# Reading a nanobody interface with a HicB-like antitoxin

The target is a HicB-like antitoxin domain-containing protein from a toxin-antitoxin system.

Target sequence: MKNYRFSVVIEKDRDGYFAFCPELQGCYTQGDTYEEALENVEDAISLHVKDILEAGEELPEVEFISLTSLEVAV

Starting nanobody sequence: EVQLVESGGGLVQPGGSLRLSCAASGFSFSISTMSWVRQAPGKGLEWIGRIMVGKATKYNPSLKSLVTISRDNSKNTLYLQMNSLRAEDTATYYCARNDPTQPPEPMAFDIWGQGTTVTVSS

Every structure and binding effect here is predicted by computation; none is measured.

## Facing the target's strands and helix

In the starting nanobody, our first parent, K58 forms a salt bridge with target D15, and P100 shares a backbone hydrogen bond with target G26. Would K58Y+P100S bind any differently?

Yes, more weakly, the prediction says, and no reliable pose emerges. Tyrosine cannot keep the salt bridge, and serine may loosen the CDR3 loop; either could be responsible. The parent stays.

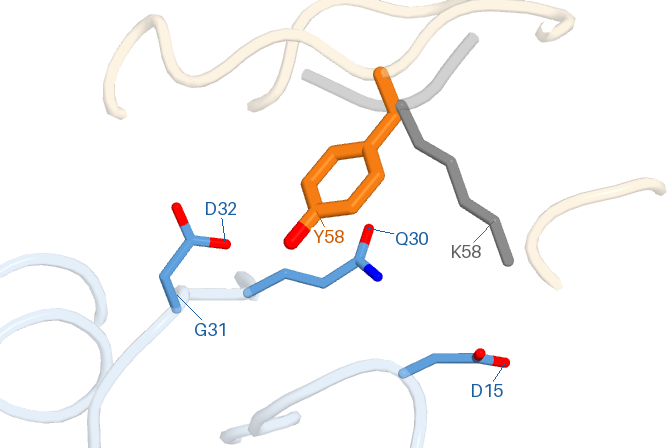
K58Y near target D15, Q30, G31 and D32, with the old side chain gray, the new one orange and target residues blue. Here and below, any dashes link polar atoms that lie close in one sampled model; the text counts only contacts that most of the models share.

The nanobody's I31 rests against L47, H48 and D51 on a target helix, while its P104 lies against target F18 and Y28. How does I31L+P104I compare with the parent?

Its predicted affinity falls short. The candidate cannot be placed with confidence, so no contacts tell us why.

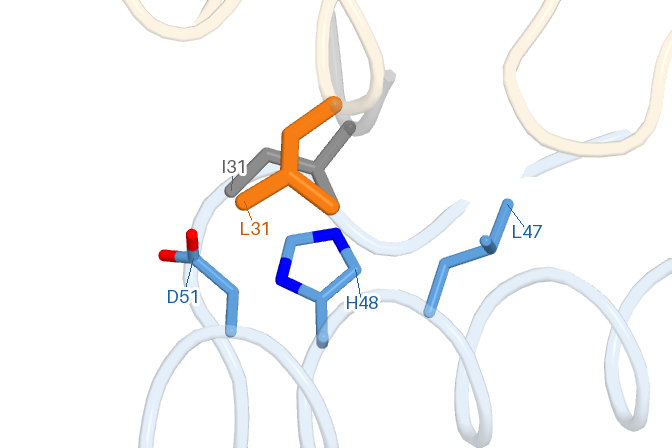
I31L beside target L47, H48 and D51.

Take that same proline, against the target's F18 and Y28 rings. Is P104R likely to hurt the interaction?

No, it is predicted to help, and this candidate becomes the parent. Arginine keeps contact with F18 and forms a salt bridge with target E11, which probably explains the gain. Elsewhere, binder T33 and P103 engage target Y28, while binder M52 loses target F18 and binder A56 loses its packing against target Q30.

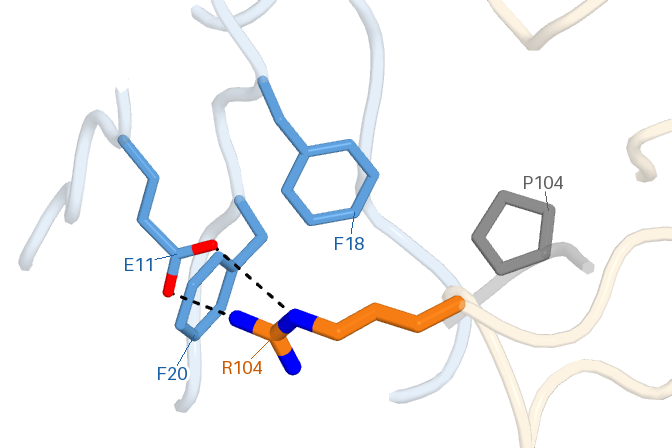
P104R with target E11, F18 and F20, the old binder laid onto the new pose.

Binder R104 now holds target E11 and F18, while binder T57 has no steady partner. Does binding rise after T57S+R104M?

No, predicted binding falls, with no dependable pose. Methionine is long but uncharged, so losing the salt bridge is a plausible cause, though T57S may contribute.

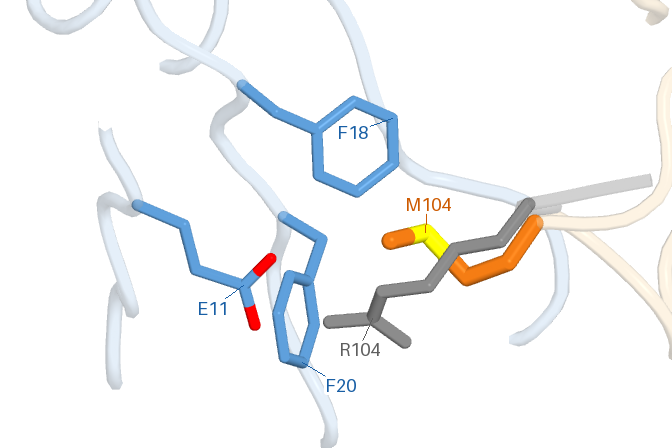
R104M near target E11, F18 and F20.

Consider N98P+R104K, which replaces an asparagine that grazes target Y28 and the arginine on target E11 and F18. Tighter or looser?

Looser, as modelled. Lysine keeps both contacts and proline still grazes Y28, so the contacts do not explain it. Proline might strain the loop, or lysine might be an imperfect substitute.

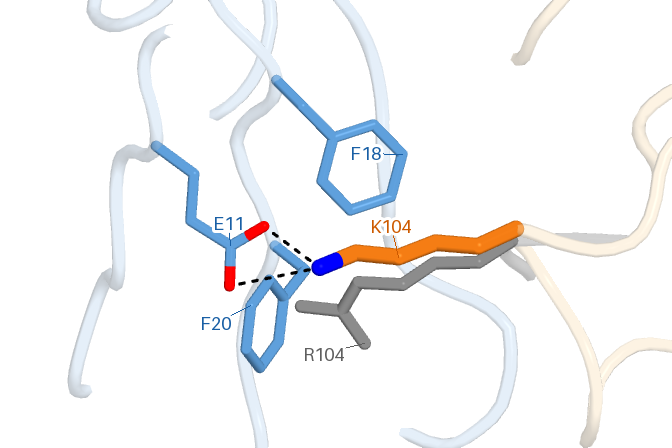
R104K near target E11, F18 and F20.

## CDR1 and CDR2 along the helix

Binder I31 lies against target L47, H48 and D51, and binder V53 against target A44 and L47. Would I31Y+V53L change binding?

Yes, it is predicted to be much weaker, and the pose is uncertain. Both side chains grow, and one or both may crowd the helix.

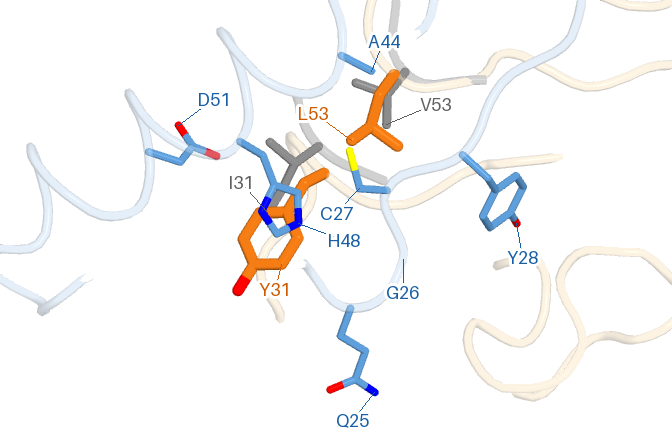
V53L+I31Y among target Q25, G26, C27, Y28, A44, H48 and D51.

Binder S28 hydrogen-bonds to target D51, and binder G54 only brushes target D43 and L47. How does S28Y+G54K stand against the parent?

It falls far short in predicted affinity. Without a trustworthy pose, we can only suppose that tyrosine disrupts the hydrogen bond or that lysine fits badly where glycine sat.

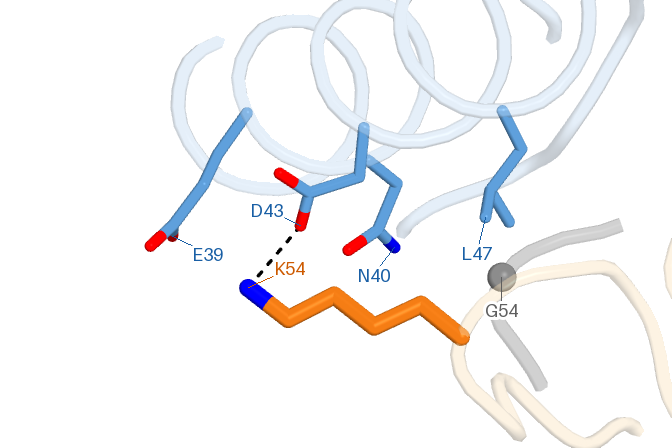
G54K near target E39, N40, D43 and L47.

Binder S30 hardly reaches target L47, while its neighbour I31 covers target L47, H48 and D51. Is S30I+I31R likely to do harm?

No, predicted binding improves, and both mutations join the parent. I30 settles against L47. R31 lies along target H48, D51 and I52 and forms salt bridges with target D51 and E57, while binder V53 gains contact with H48. Matching a hydrophobic residue to leucine and a positive charge to the acids probably helps, though we cannot divide the credit.

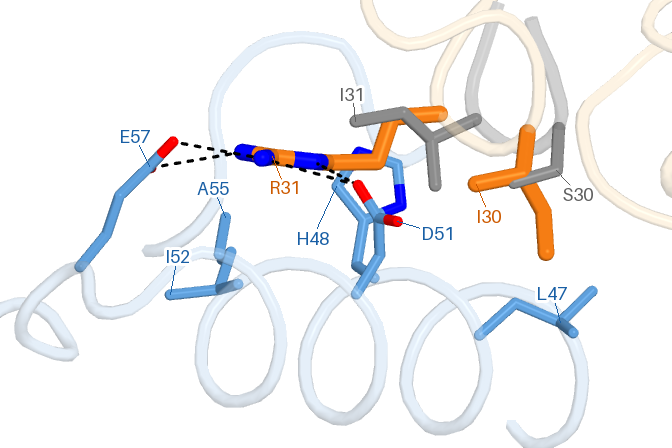
I31R+S30I with target L47, H48, D51, I52, A55 and E57.

Binder V53 now nestles against target A44, L47 and H48, and binder A56 skims target T29, Q30 and N40. Does V53K+A56S raise binding?

No, computed binding drops sharply, leaving no convincing pose. A long, charged lysine probably suits valine's largely nonpolar site poorly, although the serine's effect is not separated.

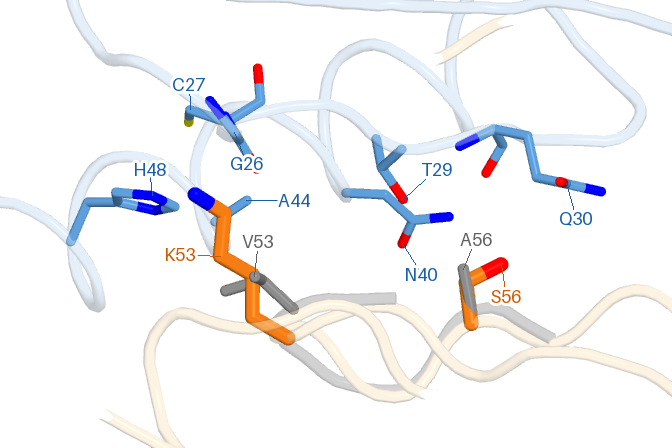
V53K+A56S, laid onto the earlier design's pose, with target G26, C27, T29, Q30, N40, A44 and H48.

Return to binder I30, on target L47, and binder R31, which touches target H48 and I52 and pairs with D51 and E57. Tighter or looser after I30L+R31S?

Much looser, by prediction. L30 contacts L47 and D51, and S31 still touches H48 and hydrogen-bonds to D51. But the salt bridges and the I52 contact vanish, and binder M52 slips off target Y28. Losing arginine's charge and reach seems the likeliest cost, though leucine may share the blame.

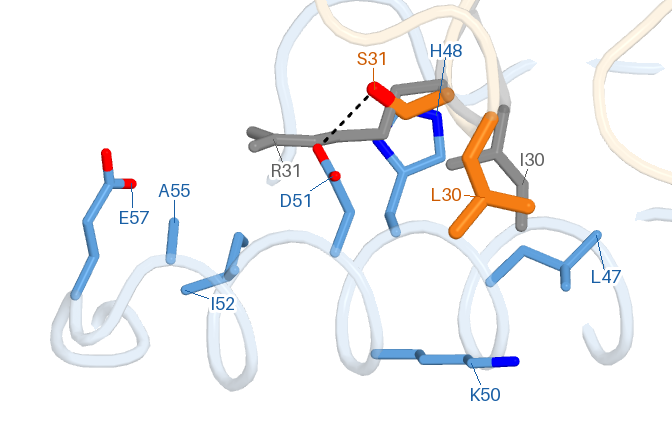
R31S+I30L with target L47, H48, K50, D51, I52, A55 and E57.

## Around the target's Y28

Binder N98 makes only glancing contact with target Y28. Would N98L make a difference?

Yes, it weakens predicted binding, even though leucine now sits against the ring. The contacts give no reason; perhaps asparagine helps shape CDR3. An added contact need not mean a better design.

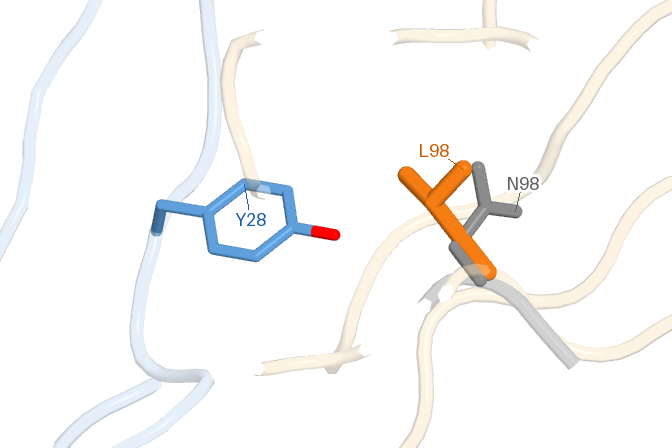
N98L beside target Y28.

Binder T33 both leans on target Y28 and hydrogen-bonds to it. How does T33D compare?

Its predicted affinity is far below the parent's, with no reliable pose. This lone mutation isolates the position. Aspartate probably pays heavily for shedding water beside an aromatic ring, and it lacks threonine's methyl group.

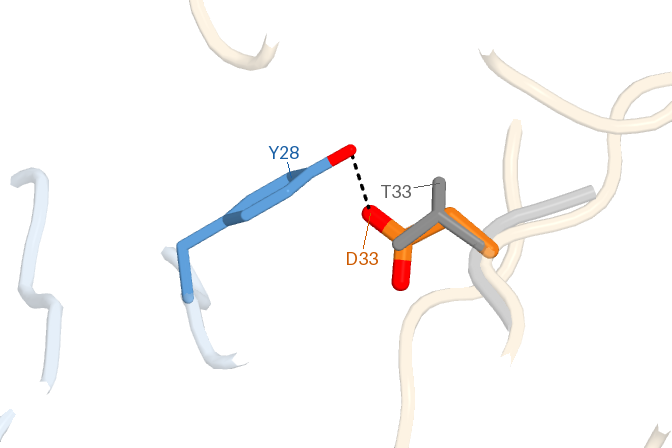
T33D beside target Y28.

Binder P103 also rests on target Y28, while V53 occupies its site by target A44, L47 and H48. Is V53R+P103V likely to hurt?

Yes, it is expected to hurt badly, and the complex cannot be modelled confidently. As with the lysine candidate, a long positive side chain at 53 is suspect, but again it does not come alone.

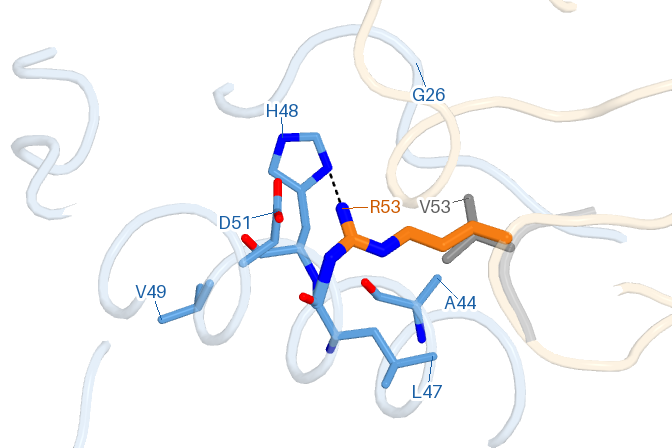
V53R among target G26, A44, L47, H48, V49 and D51.

Binder M52 lies along target Y28, T29 and Q30, with binder P103 also on Y28. Does binding rise after M52F+P103L?

Yes, it rises in the prediction, and both mutations are carried forward. F52 keeps methionine's partners, while L103 spreads over target F20, G26 and Y28. Binder K58 and P100 gain hydrogen bonds to the backbone of target D15 and G26, respectively, though binder T33 loses its bond to Y28. Together, the mutations plausibly cover this aromatic surface more fully.

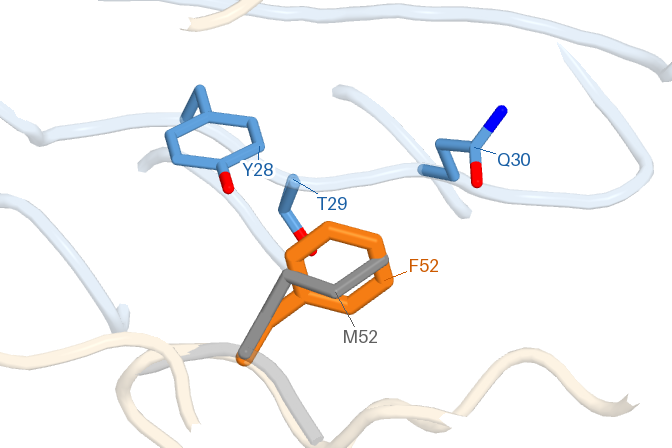
M52F against target Y28, T29 and Q30.

## The helix and its neighbouring strand

Binder I30 now touches target L47 and D51, and binder R50 hydrogen-bonds to target Q30. Tighter or looser with I30R+R50T?

Looser, as computed. R30 trades its packing for a salt bridge with target E54, T50 finds no lasting partner, and binder K58 comes against Q30. The new contacts apparently fail to repay what is lost.

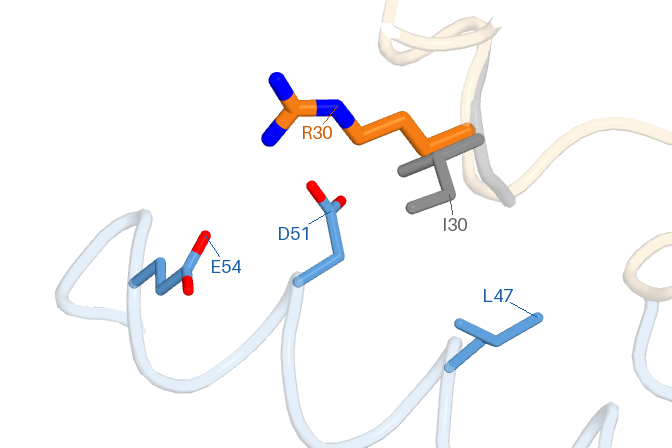
I30R near target L47, D51 and E54.

With binder I30 still on target L47 and D51, and binder G54 just brushing target D43 and L47, would I30L+G54S bind differently?

Yes, more weakly in the prediction, so the parent stays. Leucine keeps the same partners, and serine hydrogen-bonds to target T29 and touches target N40, so the contacts leave the loss unexplained. The backbone may prefer glycine at 54, or isoleucine may fit better at 30.

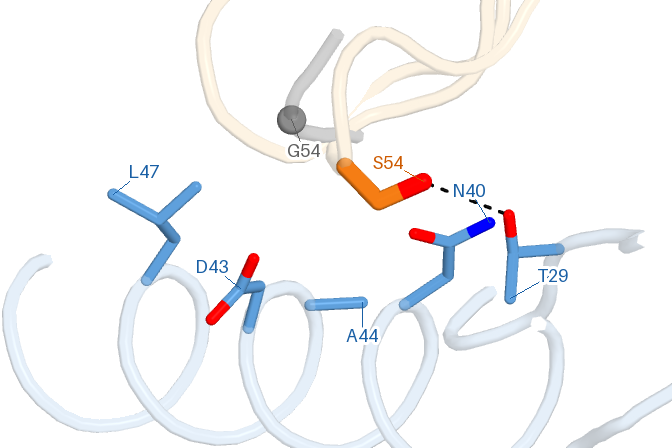
G54S with target T29, N40, D43, A44 and L47.

## The whole interface

The best design carries S30I+I31R+M52F+P103L+P104R. It is predicted to bind far better than the start, with a confidently modelled interface.

Its sequence: EVQLVESGGGLVQPGGSLRLSCAASGFSFIRSTMSWVRQAPGKGLEWIGRIFVGKATKYNPSLKSLVTISRDNSKNTLYLQMNSLRAEDTATYYCARNDPTQLREPMAFDIWGQGTTVTVSS

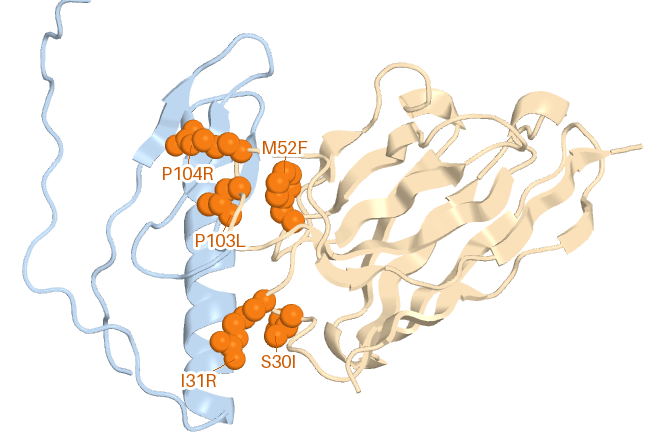
The final complex, with the target pale blue, the binder pale orange and side chains that differ from the start as orange spheres.

So what does this target want? Along its helix, the predictions favor hydrophobic I30 against target L47, compact V53 against target A44, L47 and H48, and long, positive R31 reaching target D51 and E57, with binder S28 also bonding to D51.

Across its strands, they favor aromatic F52, nonpolar L103 and small, neutral T33 around target Y28, plus R104 paired with target E11, the only gain traced to a single mutation. Binder R50, K58 and P100 supply hydrogen bonds to target Q30, D15 and G26, respectively.

The predictions disfavor aspartate at binder position 33 and leucine at 98. Less certainly, since those mutations come in pairs, they also argue against enlarging V53, replacing G54 or giving up the arginines at 31 and 104. They tend to favor positive charge where it reaches a target acid while the hydrophobic packing is preserved.